Substitutions in a minibinder against a NifU C-terminal domain protein

The binder covered a mostly helical surface of the target, where leucine, isoleucine, alanine and glycine residues lay among acidic, basic and small polar side chains. The target was the NIF system FeS cluster assembly NifU C-terminal domain-containing protein from the Bacteroidota/Chlorobiota group, and the binder was a 94-residue minibinder.

Target sequence: MHNREELLARIESSLEAIRPHLEADGGNVEVVDFTDEHIVKIRLLGACSDCSMSLMTIRAGIEEAIKRVVPEVAGVEPVTDIF

Starting binder sequence: SNNLLFLGRGVSPAQRRLYRRIFRVIDRIIEAKARKASRREIQRLLRELYRLAKKVHRPALRSLVIIFIEAAEDSDDVERLKRMRRIVLRAVQQ

A model of the two together, with the target as the first chain:
């Protein structure tokens, strides 16, 4: 049995390897939610929100990175700010 | 095939050559993992891929290549690496 806080810590850990590279480029990725269905909600910030690239494409890459470490994750979904 | 012909507008000839090299190295890594090559060979290929990744101008694409590198350092899951190769290819075409 895994509690939400432990899974979130492992999810954040799975992103730590790439976060310095994102920050060096003026971007980042933010985990904004982890649902009861084990869906990780993310937001791409700054330069990594490359407008020529589909959010579904970058999401797929991030999902593979997270699932490698946290197989309990069912999926990863982007959150797009309306404004 | 000619899937690389649909690269985004404004991709310089230098960046196109870089992307071709990146995919050649990605393919070598996947092949080496499939045949269970030595850690030394895998690490050499990963270092080469990292050097190429640093030259990618598009930050999101650079991030996807870095994500591939990290996965390949920690995993012999060839099918995941193949899925990630397809994701990088889609990103290059966008």

One part of the target surface ran from A17 to D25, and the other from the loop around C48 through to R68. The starting binder met them mainly with helices 3 and 4. All structures and binding outcomes described here were computed, and none was measured. Each design was made from the best one so far, called the reference, and compared with it. The starting binder was the first reference.

1. R58F was disfavored by the calculation. Binder R58, in the loop before helix 3, had formed a salt bridge with target D50. Phenylalanine cannot pair with a carboxylate, so the lost charge was a plausible cause, but the variant could not be placed reliably enough to confirm this. The reference was unchanged.

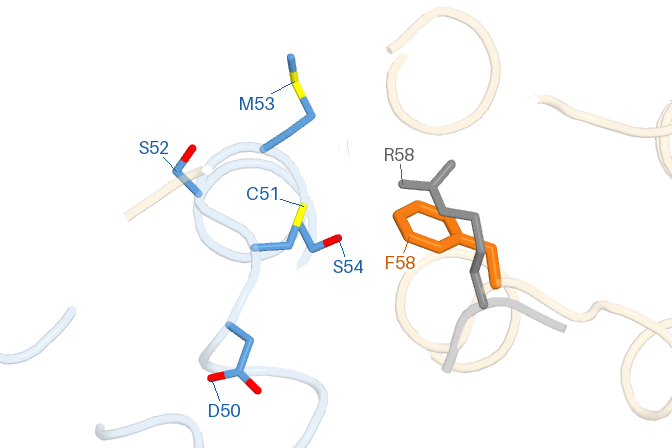
R58F beside target D50, C51, S52, M53 and S54, with the old side chain in gray, the new one in orange and target residues in blue. Dashes in these pictures mark polar contacts in a single prediction; the text follows the consensus of the predictions, so the two can differ.

2. With A91M, predicted binding was much weaker. Binder A91, on helix 4, had rested against target M53, and the methionine variant gave no dependable arrangement of the complex. The longer side chain may have been hard to accommodate in this version of the interface, although there were no contacts to show it. The substitution was not kept.

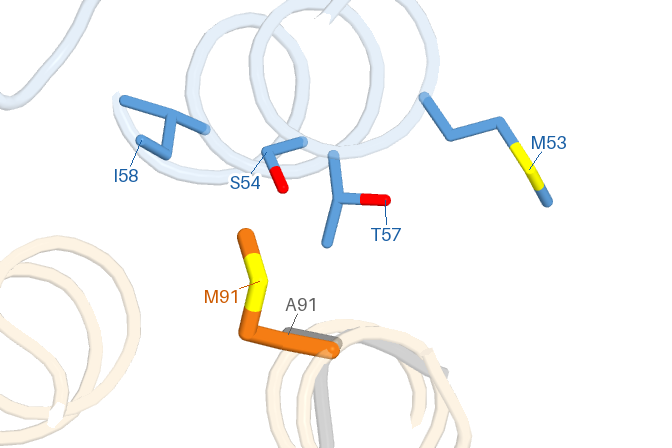
A91M with target M53, S54, T57 and I58.

3. The I87G design was expected to be a much weaker binder. On helix 4, I87 had covered target T57, A60 and G61; with glycine there, the binder's position became uncertain. Glycine both removes the side chain and tends to loosen a helix, and either effect could have hurt the starting binder, which remained the reference.

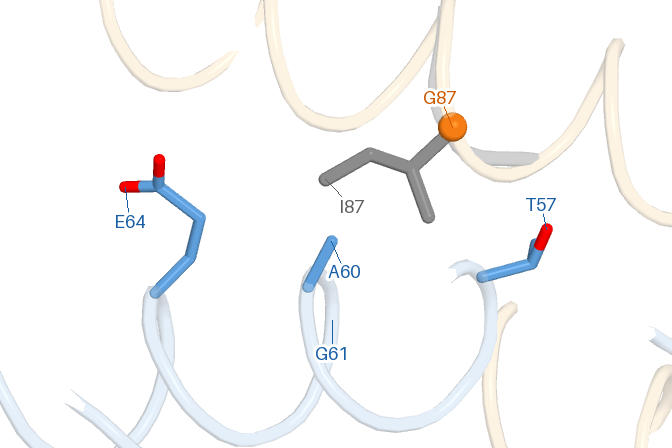
I87G laid onto the reference pose, with target T57, A60, G61 and E64.

4. L64F was strongly disfavored by the calculation. Binder L64, on helix 3, had lain against target M53 and I58, and no trustworthy complex emerged for the variant. Since both side chains are hydrophobic, the likely difficulty was shape: a rigid ring may not have fitted where the smaller leucine did. Leucine was retained.

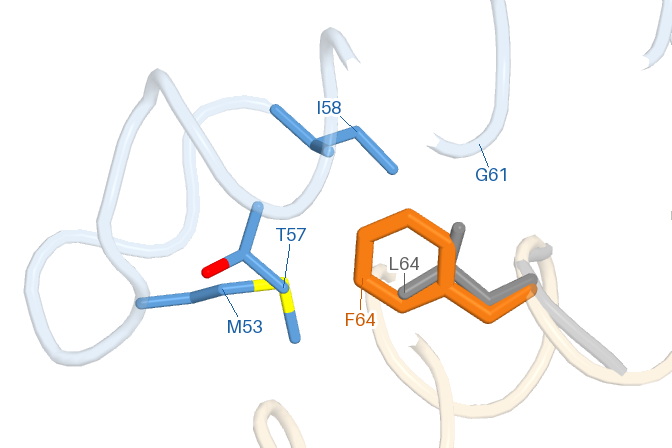
L64F laid onto the reference pose, with target M53, T57, I58 and G61.

5. With E70I, predicted binding was much stronger. The glutamate on binder helix 3 had sat against target A17 and I18, and isoleucine met the same residues. Neither target side chain can compensate a charge, so the gain probably came from covering a nonpolar patch without having to strip water from a carboxylate. Binder R90 lost its contact with target T57. This design became the reference.

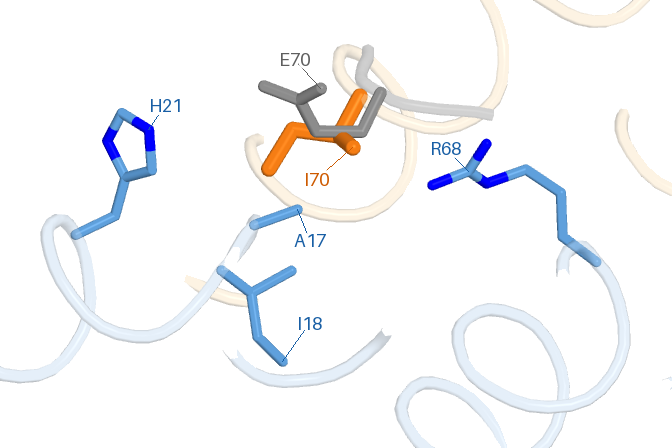
E70I with target A17, I18, H21 and R68.

6. S63L/A91M was strongly favored by the calculation. On binder helix 3, S63 had only grazed target L22, D25 and C48, whereas leucine settled against L22, a good hydrophobic match. On helix 4, position 91 exchanged target M53 for S54 and T57. Binder R90 regained target T57, while binder P59 and L64 lost target A47 and I58, respectively. Because A91M alone had been disfavored in design 2, leucine was a tempting explanation, but the reference had since acquired E70I and neither substitution was isolated here. Both were carried into the new reference.

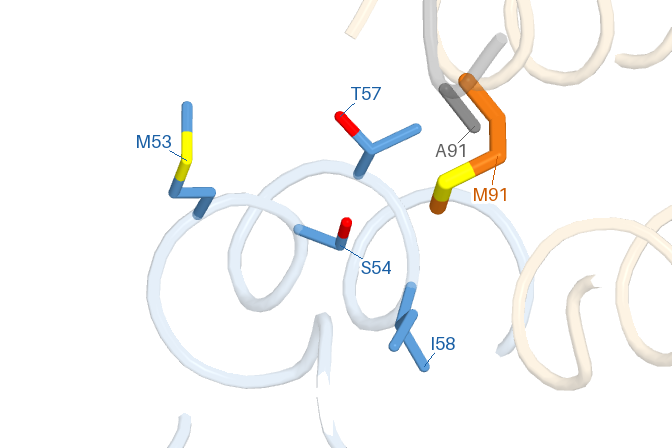
A91M, from S63L/A91M, with target M53, S54, T57 and I58.

7. The A71I design was expected to be a stronger binder. Alanine on binder helix 3 had scarcely reached target R68, while isoleucine lay against E64, A65 and R68. It probably filled spare room between the target alanine and the hydrocarbon stems of those charged residues. Binder D74 also gained packing against target R68, and binder M84 against target G61. The reference now carried S63L/E70I/A71I/A91M.

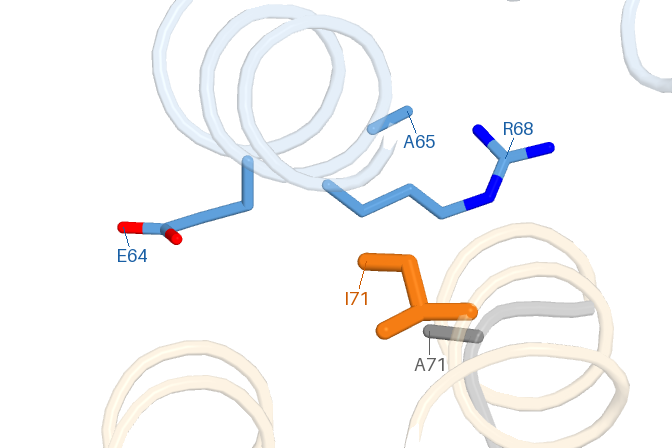
A71I with target E64, A65 and R68.

8. R90K left predicted binding about the same. On binder helix 4, lysine leaned against target T57 as arginine had. Both offer a long aliphatic stem and a positive tip, so the contact apparently did not depend on arginine's guanidinium group. The reference kept R90.

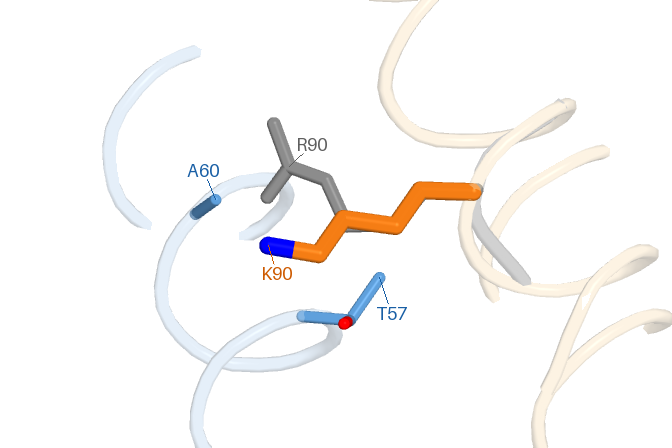
R90K with target T57 and A60.

9. R58F, made this time on design 7, was neither favored nor disfavored. The salt bridge from the binder loop to target D50 disappeared, and phenylalanine made only glancing contact with target S54. The same substitution had been disfavored in design 1, which suggested that the improved packing elsewhere had made this charge pair dispensable. It was not adopted.

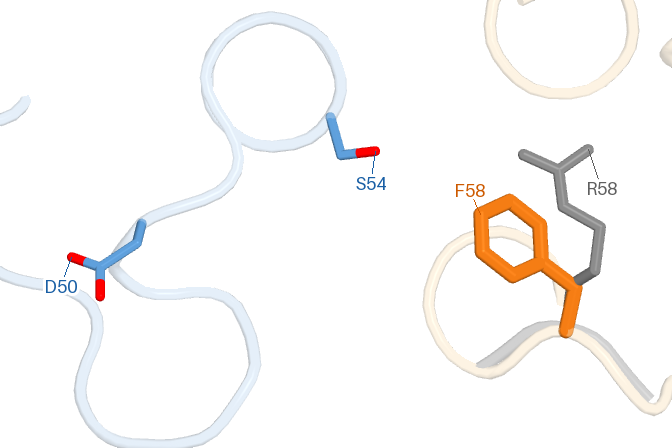
R58F with target D50 and S54.

10. The I66L/M84H design was expected to bind about as well as the reference. Leucine on binder helix 3 preserved isoleucine's contact with target H21. Histidine on helix 4 kept methionine's contact with target G61 but not with E64. Elsewhere, binder P59 gained target C48 and binder I87 gained target T57, while binder Y50 lost target H21. These shifts may have been individually minor or may have offset each other. Neither substitution was carried forward.

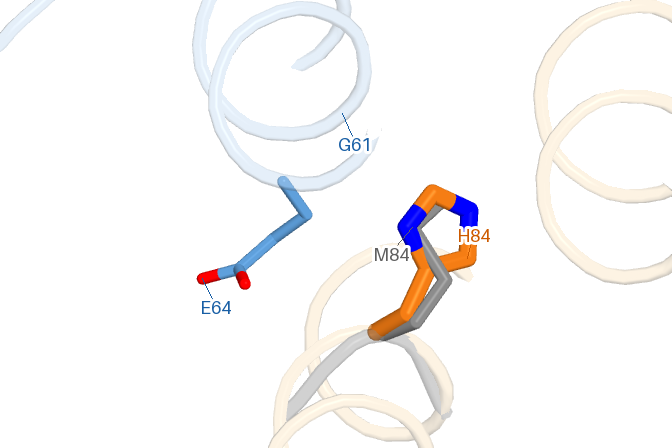
M84H, from I66L/M84H, with target G61 and E64.

11. P59K made no appreciable difference to predicted binding. Proline at the start of binder helix 3 had been only loosely near target D25, C48 and D50. Lysine reached target D25, and binder R90 gained a hydrogen bond to target T57. Despite the opposite charges, the lysine formed no salt bridge, and a flexible contact of this kind may have been worth little. Proline stayed.

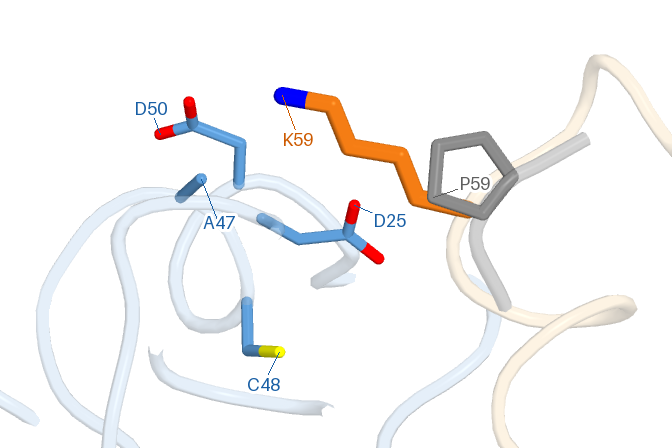
P59K with target D25, A47, C48 and D50.

12. With I87N, predicted binding was essentially unchanged. Isoleucine on binder helix 4 had covered target A60 and G61, whereas asparagine merely skimmed these and target T57 and E64. The binder's own A60 gained a contact with target C51. In contrast to what design 3 might have implied, this reference seemed not to need hydrophobic bulk at position 87. The substitution was set aside.

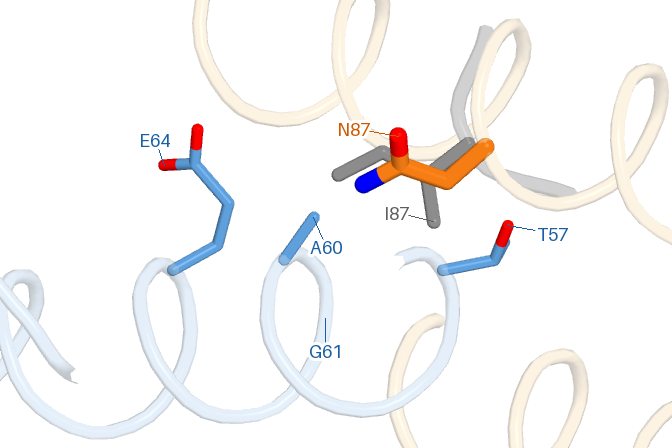
I87N with target T57, A60, G61 and E64.

13. For M91Q, the calculation showed no clear preference. Methionine on binder helix 4 had spread across target S54, T57 and I58. Glutamine instead formed a hydrogen bond with S54, and binder L64 picked up target T57. This patch mixes hydroxyl groups with hydrocarbon, so a polar interaction could plausibly stand in for the lost packing. M91 remained in the reference.

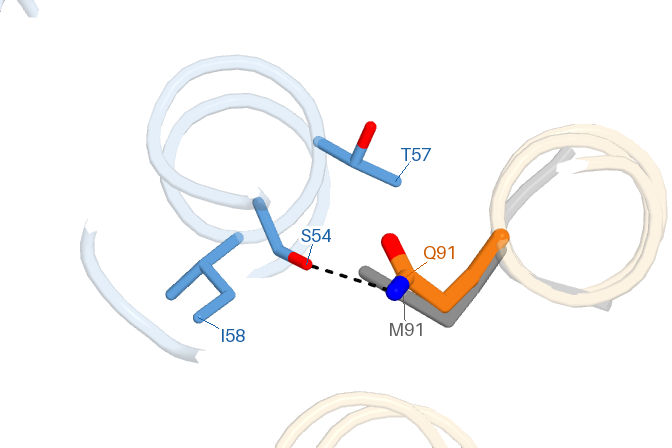
M91Q with target S54, T57 and I58.

14. The I87W design was expected to be neither a stronger nor a weaker binder. Contact from this helix 4 position shifted from target A60 and G61 to T57 and A60, and binder R90 lost its hold on T57. That so large a ring was tolerated suggested an open position, where extra bulk found room but added little. Isoleucine was kept.

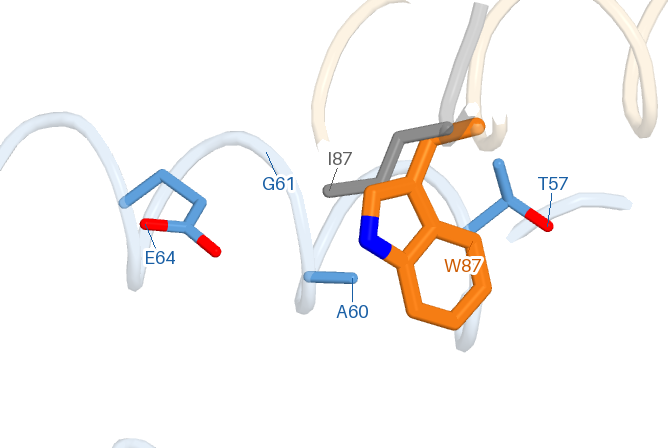
I87W with target T57, A60, G61 and E64.

15. With I67Y, predicted binding was much weaker. Isoleucine on binder helix 3 had bridged target I18 and G61. Tyrosine kept both and added target I62, while binder L63 gained target H21, so the contacts alone did not explain the result. The ring may have been too bulky for the space between the target helices, or its hydroxyl may have been buried without a partner. The reference retained I67.

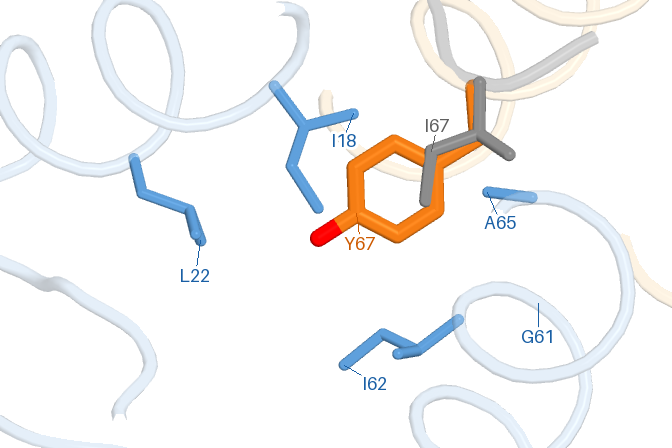
I67Y with target I18, L22, G61, I62 and A65.

16. I87A left predicted binding level with the reference. Alanine gave up isoleucine's contacts with target A60 and G61 and only brushed T57. Binder A60 exchanged target I58 for C51, and binder R90 lost target T57. With alanine, asparagine and tryptophan all tolerated, the cost of glycine in design 3 probably reflected a more flexible helix 4, a more fragile starting interface, or both. Alanine was not carried forward.

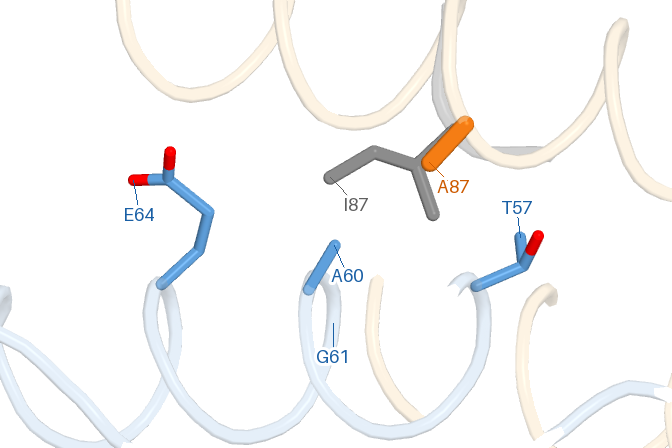
I87A with target T57, A60, G61 and E64.

17. D74Y was neither favored nor disfavored by the calculation. Aspartate near the end of binder helix 3 had lain against target R68 and formed a salt bridge with it. Tyrosine kept the contact without the charge pair, while binder S75 gained target R68 and binder I67 gained target I62. An aromatic ring can sit well against arginine, which may have helped offset the lost bridge. The reference did not change.

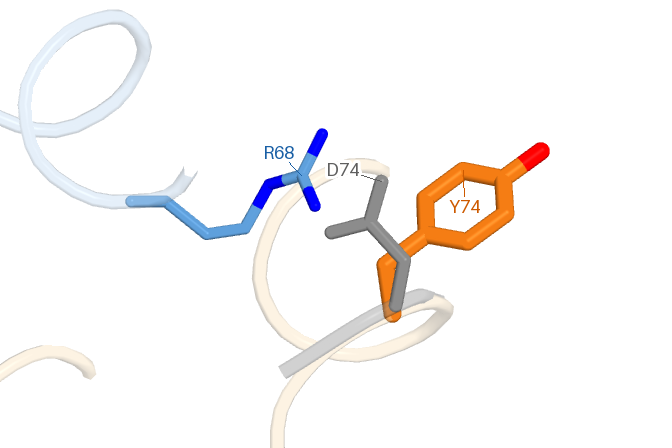
D74Y with target R68.

The best design overall was design 7, which carried S63L/E70I/A71I/A91M. Its predicted binding was much stronger than that of the starting binder, and its interface was modelled with confidence.

Final binder sequence: SNNLLFLGRGVSPAQRRLYRRIFRVIDRIIEAKARKASRREIQRLLRELYRLAKKVHRPALRLLVIIFIIIAEDSDDVERLKRMRRIVLRMVQQ

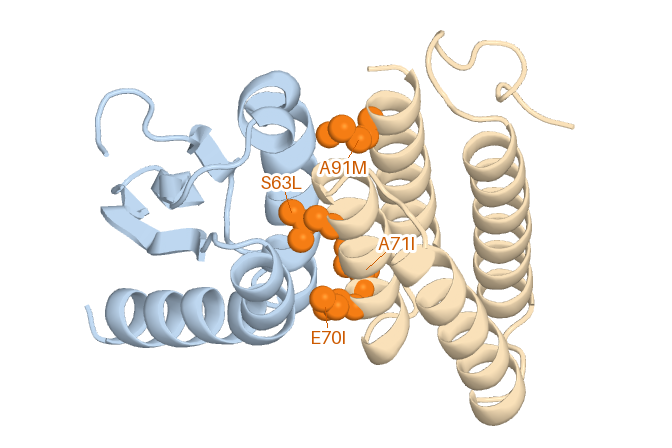
The whole final complex, with the target in pale blue, the binder in pale orange and the side chains of S63L/E70I/A71I/A91M as orange spheres.

Against this target, the predictions favored a row of medium-sized aliphatic side chains on binder helix 3: L63 against target L22, I67 between target I18 and G61, I70 over target A17 and I18, and I71 against target E64, A65 and R68. The clearest evidence came from positions 70 and 71, where isoleucine alone replaced a charge facing nonpolar surface or a side chain too short to reach. L63 was favored only as tested together with M91, which lay over target S54, T57 and I58 and could be exchanged for glutamine with little predicted effect.

Around that row, binder R58, R62 and D74 formed salt bridges with target D50, D25 and R68, respectively, and binder R80 and R83 paired with target E64. Once the hydrophobic contacts were in place, the bridge at either 58 or 74 could be given up, and the substitutions tried at binder positions 59, 66, 84, 87 and 90 made little difference. The predictions argued against aromatic bulk in place of binder I67 and, in the starting binder, against phenylalanine at 58 or 64, glycine at 87 and methionine at 91 on its own. They favored fitting leucine and isoleucine to the target's nonpolar surface, with complementary charges around them.